# Antibody Fv substitutions against a DUF2249 protein

The target is a DUF2249 domain-containing protein from Actinomycetes.

Target sequence: MSEPVEILRSAPADAVGTAPSGGSCGCGEHADEIPVLDVRGIPHAVRHGAVFGAFDQVRPGASLVIIAPHAPMPLLAQLSKRAPIETEFLTEGPLEWRVLITRLAA

Starting Fv: VH: EVQLVQSGAEVKKPGASVKVSCKASGYTSKYGNMHWVRQAPGQGLEWIGYINLGTGTATYRRKFQGRVTMTADTSTSTVYMELSSLRSEDTAVYYCARLMATGTILLKSYWGQGTLVTVSS VL: DVQVTQSPSSLSASVGDRVTITCRSSQSLDDEDGVSQLSWYLHKPGKAPQLLIYEASNRASGVPDRFSGSGSGTDFTLTISSLQPEDFATYYCQQAVTDTRTFGQGTKVEIK

Here is the predicted structure of the unmutated complex.
Amino acid sequence: MSEPVEILRSAPADAVGTAPSGGSCGCGEHADEIPVLDVRGIPHAVRHGAVFGAFDQVRPGASLVIIAPHAPMPLLAQLSKRAPIETEFLTEGPLEWRVLITRLAA
Amino acid sequence: EVQLVQSGAEVKKPGASVKVSCKASGYTSKYGNMHWVRQAPGQGLEWIGYINLGTGTATYRRKFQGRVTMTADTSTSTVYMELSSLRSEDTAVYYCARLMATGTILLKSYWGQGTLVTVSS
Amino acid sequence: DVQVTQSPSSLSASVGDRVTITCRSSQSLDDEDGVSQLSWYLHKPGKAPQLLIYEASNRASGVPDRFSGSGSGTDFTLTISSLQPEDFATYYCQQAVTDTRTFGQGTKVEIK
């Protein structure tokens, strides 16, 4: 049984507090939310593919957070072949390695 | 390039406190852990603790619990470590460090230049 | 706290020698996926320490391939396959399996 995907609260602390508008935006824009994917609950055989699928939805200039059981350097290397990225650890374990992955603008 | 620049050397008497600063410059995150590590003369590296910049939460080695306080000022990209009730065995070079950092796809560490704290009567 | 102990405490070697340093932990350093949370650092007098190896066997950025790490569980080894003049330094293992960190006592590698 996989853990639920976390929403926004784990990445930039300064993004906390965006008021829910209940559709008051009207534009459909989702600029304040950084998707969070917890891969610790994803079976190892499909883990990289799940991250690739999530990453492919990240537009240039936008970010993705993943939560891994250890530093996911091979995964990050594979992502860098798909698009230029910058990465940063938000936490350094032992249980949660939260990695901010930013897709760079071309 | 990330650089960690620490405050200058301090001379203190036993029982006093010292507060060492560590300012990050270059591309730097508001997140992740800033560790403090010291080395006393003739001794090895000794981990003191870290503060997570995103949450402001600190974790200290048990032997320093109650004597050490770590704080961060994200507006100035500066982290502080304060050590109280100083004793002569606290004489050491104190380092701030990002022990495991990534900027692209590889890991490296970033360390400050070290701050000598001398505790003498 | 998790204790890590290095051996030897010092050694003398010549340029070109193969050098081996061991690190033993009081408990397993393996995480839930079997990945060992053991790092190696190099420290020269007057300079800041430098990360060499993370997760027991992975080289950090810019680290020459003459440095290799191995081991799992409680027993770990750092190997320098052909010692260079810049490799004379003190080496430390460091555990990160818990929320705290622990450095070994260090191994000083000196020129013979």
């Amino acid at each position: 049984m996989s853990e639920p995907v976390e929403i926004l609260r784990s990445a930039p602390a300064d993004a906390v507090g965006t008021a829910p508008s209940g559709g008051s935006c009207g534009c459909g824009e989702h600029a304040d939310e950084i998707p969070v994917l917890d891969v610790r609950g994803i079976p190892h055989a499909v883990r990289h593919g799940a991250v690739f699928g999530a990453f492919d939805q990240v537009r240039p200039g936008a970010s993705l957070v993943i939560i891994a059981p250890h530093a996911p350097m091979p995964l990050l290397a594979q992502l860098s072949k798909r698009a230029p990225i910058e990465t940063e650890f938000l936490t350094e374990g032992p249980l949660e390695w939260r990695v901010l992955i930013t897709r760079l603008a071309a | 390039e990330v650089q960690l620049v620490q405050s200058g050397a301090e001379v203190k008497k036993p029982g006093a406190s010292v507060k060492v600063s560590c300012k990050a410059s270059g591309y730097t995150s508001k997140y992740g852990n800033m560790h403090w590590v010291r080395q006393a003369p003739g001794q090895g590296l000794e981990w003191i603790g870290y503060i997570n910049l995103g949450t402001g939460t600190a974790t200290y080695r048990r032997k320093f619990q109650g004597r050490v306080t770590m704080t961060a000022d994200t507006s100035t990209s500066t982290v502080y470590m304060e050590l109280s009730s100083l004793r002569s065995e606290d004489t050491a070079v104190y380092y701030c460090a990002r022990l495991m950092a990534t900027g692209t796809i590889l890991l490296k560490s970033y360390w400050g230049q070290g701050t000598l704290v001398t505790v003498s009567s | 706290d998790v204790q890590v102990t290095q051996s030897p405490s010092s050694l003398s070697a010549s340029v070109g020698d193969r050098v081996t340093i061991t690190c033993r932990s009081s408990q397993s350093l393996d995480d839930e996926d079997g990945v060992s949370q053991l790092s190696w650092y190099l420290h020269k007098p007057g300079k800041a320490p430098q990360l060499l190896i993370y997760e027991a066997s992975n080289r950090a950025s810019g680290v020459p391939d003459r440095f290799s790490g191995s081991g799992s569980g409680t027993d770990f080894t750092l190997t320098i396959s052909s010692l260079q003049p810049e490799d004379f330094a003190t080496y430390y293992c460091q555990q990160a399996v818990t929320d705290t960190r622990t450095f070994g006592q260090g191994t000083k590698v000196e020129i013979k």

Every structure and outcome here reflects how a prediction model sees the interface, and none is measured in a lab.

## Round 1: LC D33L

Leucine replaces LC D33 in CDR-L1 (HC and LC mark the binder's heavy and light chains, each numbered sequentially; unprefixed residues are the target's). The aspartate forms a salt bridge with R47 and rests against P69 and H70.

The variant is predicted to bind worse than its parent, the best design so far, and is dropped. Leucine touches only P69, and LC R101 loses its hydrogen bond to the E92 backbone. The likely cost is leaving R47 without its charge partner.

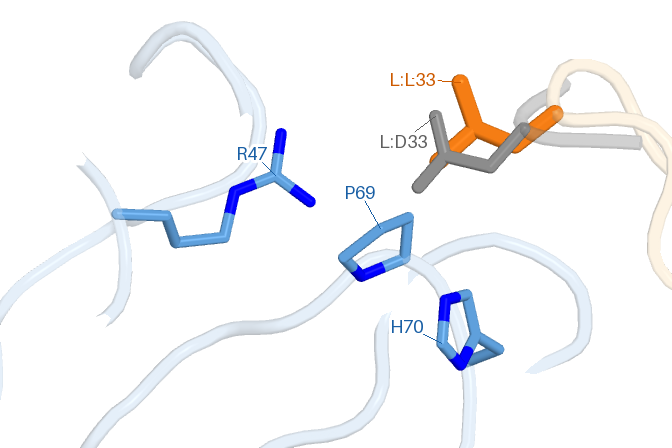
LC D33L with target R47, P69 and H70, showing the old side chain in gray, the new one in orange and target residues in blue. The close-ups each come from a single predicted structure, whose polar contacts are dashed; the text counts only contacts that most of the models share.

## Round 2: HC N52S

HC N52 in CDR-H2, which hydrogen-bonds to the backbone of L90, is shortened to serine.

The substitution comes out behind in the prediction, so the parent stays. Serine makes no lasting contact and is probably too short to reach. The hydrogen bonds from HC H35 to E92 and HC T102 to T87 also disappear, although HC R98 gains a salt bridge with E92.

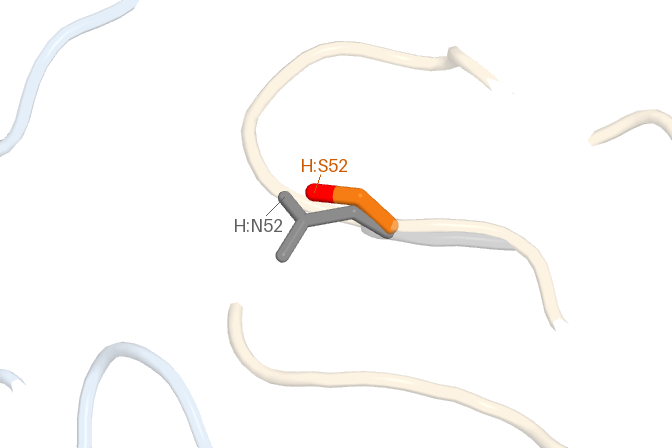
HC N52S, with the old binder overlaid on the new pose and no target residue near enough to draw.

## Round 3: LC Q37A

LC Q37 in CDR-L1 only grazes H70 and W97. Here it becomes alanine.

This is predicted to stabilize the complex, and LC Q37A is carried forward in the new parent. Alanine has no steady contact of its own, but LC D31 gains a hydrogen bond to H70 and LC E55 settles against A71, while LC D33 leaves P69. Trimming the glutamine may let its neighbors fit the target's loop more closely.

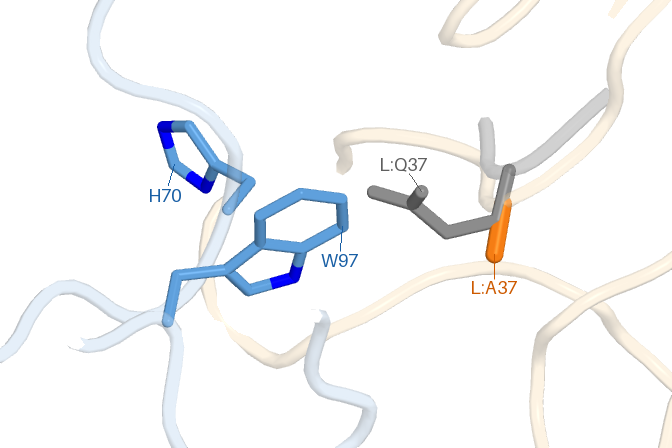
LC Q37A with target H70 and W97.

## Round 4: HC I105M

HC I105 in CDR-H3 lies against the helix residues L76 and A77. Methionine is longer and unbranched.

The variant is predicted to bind far worse and is set aside. Methionine keeps L76 but trades A77 for the strand residue T87. The pose shifts, and HC N33 and HC H35 lose their hydrogen bonds to E92. Bulk directed toward the strand may push the heavy chain out of place.

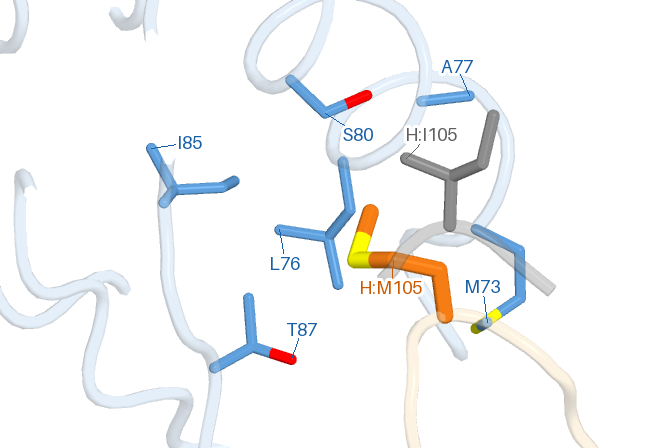
HC I105M with target residues including L76, A77 and T87.

## Round 5: HC T102I

HC T102 in CDR-H3 hydrogen-bonds to T87 and lies along T87, E88 and F89. Isoleucine keeps its branching but lacks the hydroxyl.

The prediction puts this variant far behind the parent. Isoleucine contacts M73 and F89, giving up T87 and E88, and the bonds around E92 rearrange. A larger, nonpolar side chain seems to favor the hydrophobic patch at the expense of the strand.

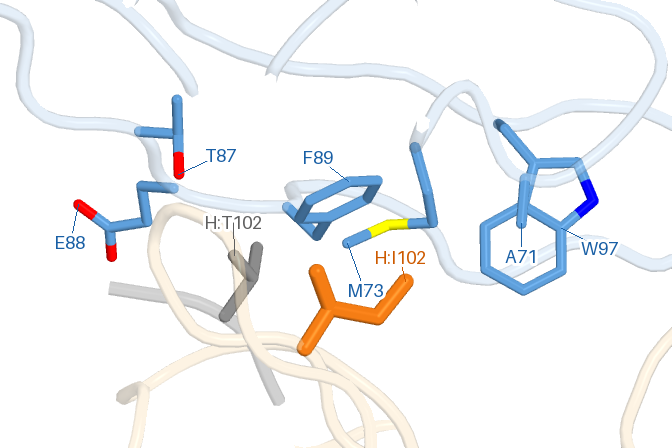
HC T102I with target residues including M73, T87, E88 and F89.

## Round 6: LC R101K

Lysine takes the place of LC R101, a CDR-L3 residue that hydrogen-bonds to the E92 backbone.

The swap is predicted to be harmless but brings no gain, and arginine stays. Lysine only brushes E92 and P94. Either the hydrogen bond contributes little, or the retained positive charge may be enough near E92.

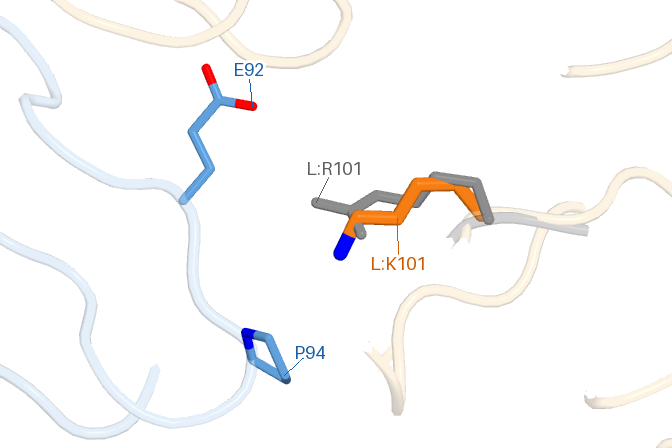
LC R101K with target E92 and P94.

## Round 7: HC I105L

HC I105, in contact with L76 and A77, becomes its isomer leucine.

This is predicted to destabilize the complex and is not kept. Leucine touches L76, I85 and T87, and the backbones of HC G103 and HC T104 lose their hydrogen bonds to T87. Like methionine, it reaches toward the strand, where it may crowd CDR-H3.

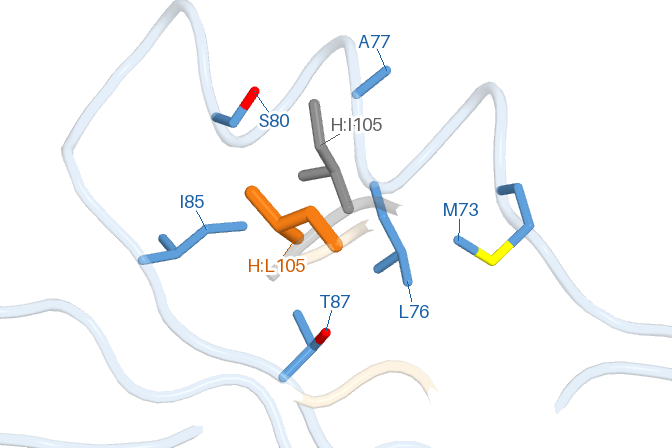
HC I105L with target residues including L76, A77, I85 and T87.

## Round 8: HC T104P

HC T104 in CDR-H3 hydrogen-bonds to T87 through its backbone. This round puts proline there.

The substitution is predicted to be very harmful, and the parent stands. Proline makes only glancing contact with I85 and T87. It has no backbone NH to donate and restricts the loop's shape, which probably outweighs a new backbone hydrogen bond from HC G103 to T87.

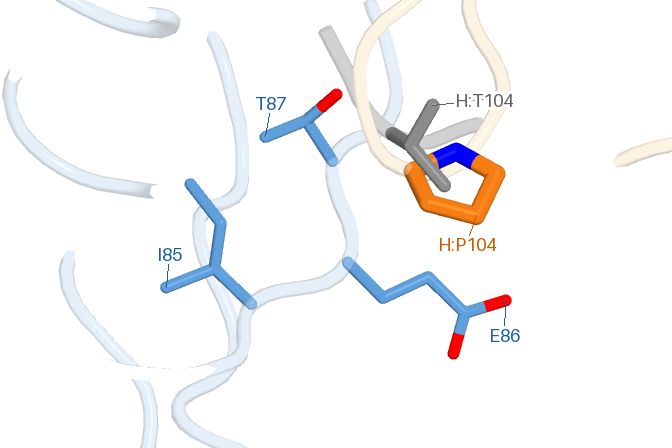
HC T104P with target I85, E86 and T87.

## Round 9: HC N52T

Threonine replaces HC N52, the partner of the L90 backbone.

It comes out far behind in the prediction. Threonine scarcely reaches L90 and the pose shifts. HC G32 gains a backbone bond to L90, but the bonds from HC N33 to E92 and HC G103 to T87 break. A short, branched alcohol apparently cannot stand in for the amide.

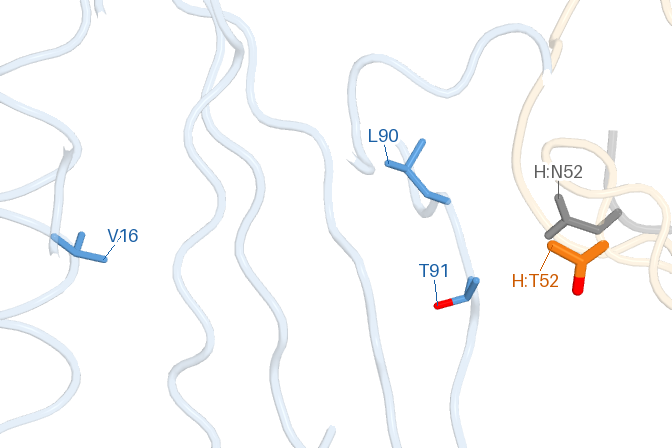
HC N52T with target V16, L90 and T91.

## Round 10: HC N33D

HC N33 in CDR-H1 sits against E92 and hydrogen-bonds to it. Aspartate has a similar shape with a negative charge.

Predicted binding is worse, so asparagine remains. Aspartate bonds to E92 through its backbone, but its charge lies close to the glutamate's. The pose shifts and HC H35 loses its bond to E92, plausibly because the acids repel each other.

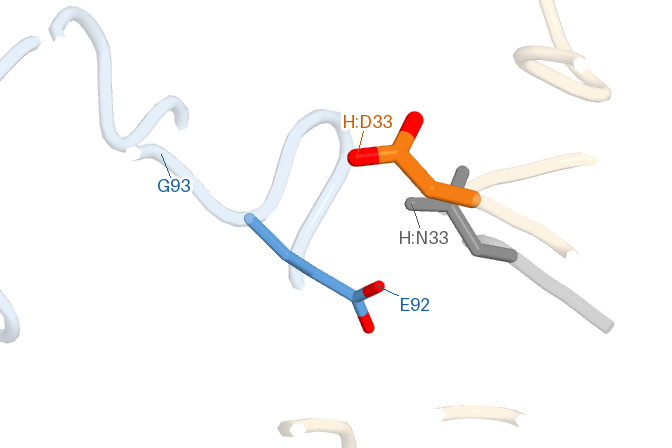
HC N33D with target E92 and G93.

## Round 11: HC N52G

Glycine removes the HC N52 side chain that bonds to the L90 backbone.

The change is predicted to destabilize the complex greatly. Glycine has no steady contact, the binder moves, and the hydrogen bond from HC S29 to E88 is lost. This suggests that the asparagine helps align the heavy chain along the strand.

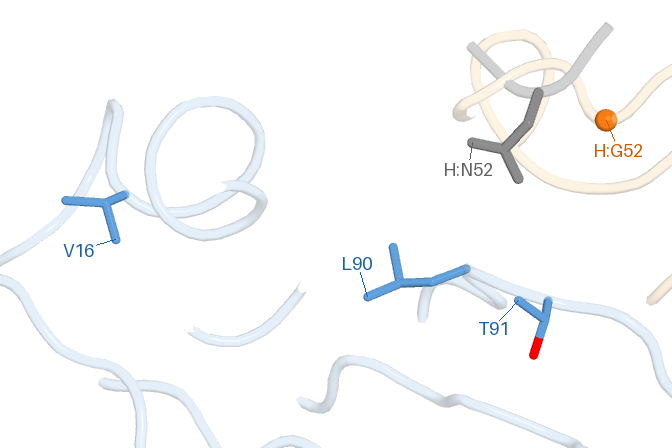
HC N52G with target V16, L90 and T91.

## Round 12: LC E55V

LC E55 in CDR-L2 rests on A71 and hydrogen-bonds to its backbone. It is changed to valine.

Valine is predicted to be harmful and is dropped. It makes no lasting target contact. The loss is probably local, since a short hydrocarbon side chain cannot accept the hydrogen bond.

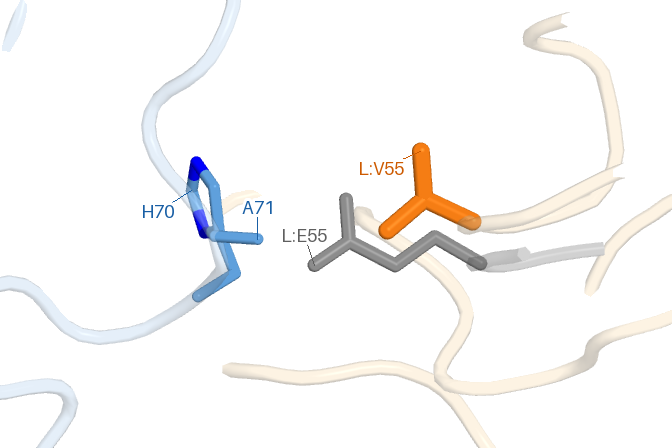
LC E55V with target H70 and A71.

## Round 13: HC N52R

HC N52, bonded to the L90 backbone, is exchanged for a long, positively charged arginine.

The result is predicted to bind far worse. Arginine finds no steady partner, the pose shifts, and the bonds from HC H35 to E92 and HC T102 to T87 are lost. With the smaller replacements also behind, the site appears to need asparagine's particular reach and geometry.

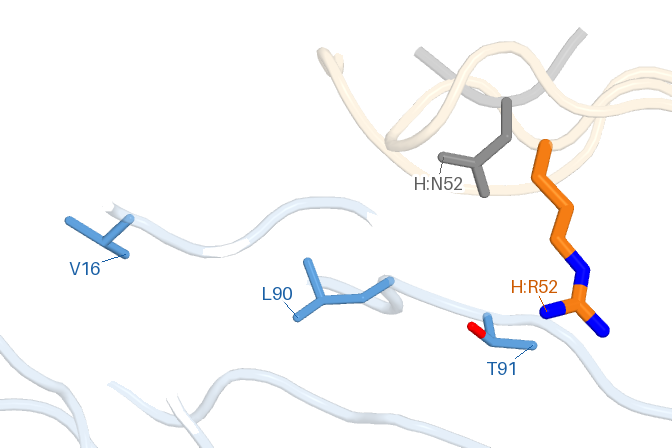
HC N52R with target V16, L90 and T91.

## Round 14: HC S29G

HC S29 in CDR-H1, which hydrogen-bonds to E88, becomes glycine.

Variant and parent come out about level in the prediction, and the parent is retained. Glycine only skims E88. The serine's bond may be worth little because water can readily replace it.

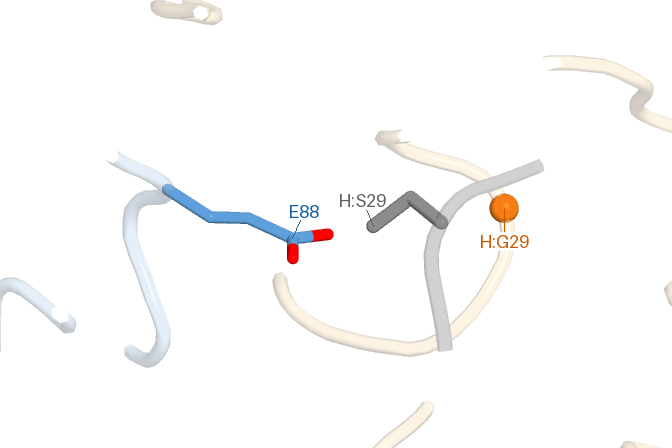
HC S29G with target E88.

## Round 15: LC D31L

Leucine replaces LC D31, a CDR-L1 residue that hydrogen-bonds to H70.

Predicted binding is essentially unchanged, and the substitution is not adopted. Leucine lightly touches P94. HC Y27 comes to rest on E88, while HC S29 and LC R101 lose their hydrogen bonds. The contacts do not clearly explain why these losses are tolerated.

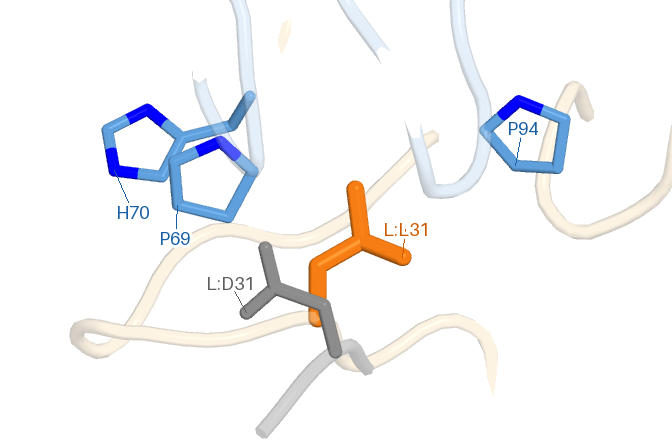
LC D31L with target P69, H70 and P94.

## Round 16: HC G54V

HC G54 in CDR-H2 just grazes V16. Valine adds a branched side chain there.

The variant falls far behind in the prediction. It cannot be placed reliably on the target, so its contacts offer no explanation. Valine may lack room, or the loop may need a backbone shape that favors glycine.

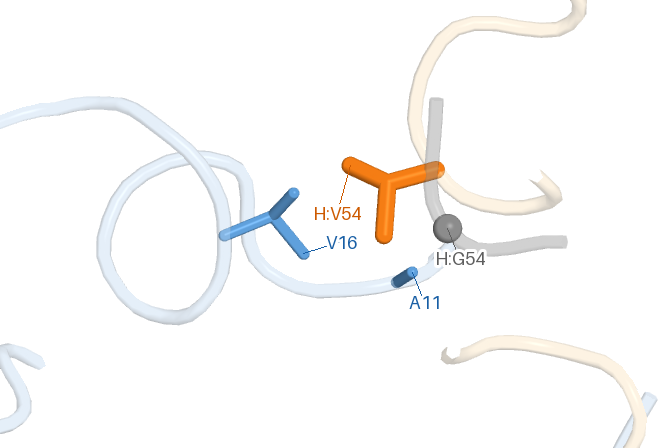
HC G54V overlaid on the parent's pose, with target A11 and V16.

## Round 17: HC I105G

Glycine removes the HC I105 side chain from its place against L76 and A77.

This is predicted to be helpful, and the variant becomes the parent. Glycine only brushes M73, L76 and A77, but the pose shifts and HC A101 settles on F89. The hydrogen bonds from HC S29 to E88 and HC N33 to E92 are lost, as is the contact of HC M100 with W97. Where methionine and leucine redirect bulk, removing it may free CDR-H3 to find a better seat.

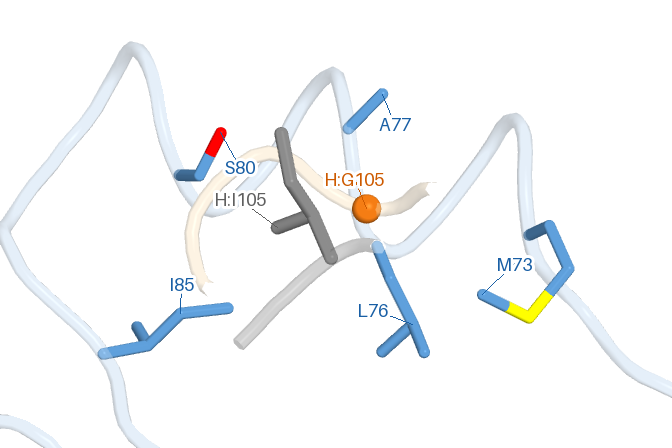
HC I105G with target residues including M73, L76 and A77.

## LC Q37A with HC I105G

The best design carries LC Q37A and HC I105G. It is predicted to bind far better than the starting Fv, and its interface is modelled with confidence.

Final Fv: VH: EVQLVQSGAEVKKPGASVKVSCKASGYTSKYGNMHWVRQAPGQGLEWIGYINLGTGTATYRRKFQGRVTMTADTSTSTVYMELSSLRSEDTAVYYCARLMATGTGLLKSYWGQGTLVTVSS VL: DVQVTQSPSSLSASVGDRVTITCRSSQSLDDEDGVSALSWYLHKPGKAPQLLIYEASNRASGVPDRFSGSGSGTDFTLTISSLQPEDFATYYCQQAVTDTRTFGQGTKVEIK

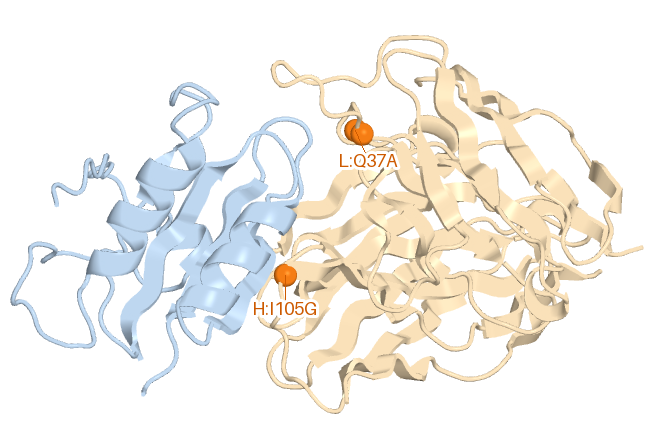
The final complex, with the target pale blue, the binder pale orange and the changes LC Q37A and HC I105G as orange spheres.

## What the predictions favor

Along the target's stretch from E88 to E92, the predictions favor backbone hydrogen bonds and close packing. Asparagine suits HC 52, where it bonds to L90 and comes out ahead of every replacement tried. HC G32 pairs with the F89 backbone, HC Y31 covers E88 and L90, and neutral HC N33 lies against E92. The hydrophobic M73 and F89 are met by HC A101, HC L107 and LC Y54, though no round varies these binder residues.

On the light chain, acidic side chains are favored at LC 33, opposite R47, and LC 55, at the A71 backbone. Small residues are favored at LC 37 and HC 105, apparently because they let their neighbors fit. HC S29, LC D31 and LC R101 tolerate the substitutions tried, so a hydrogen bond alone does not mark a position as essential.

The predictions argue against an acid at HC 33, hydrophobic replacements at LC 33 or LC 55, methionine or leucine at HC 105, and valine at HC 54. They also favor threonine over isoleucine at HC 102 and over proline at HC 104, although both comparisons precede the final shift in pose.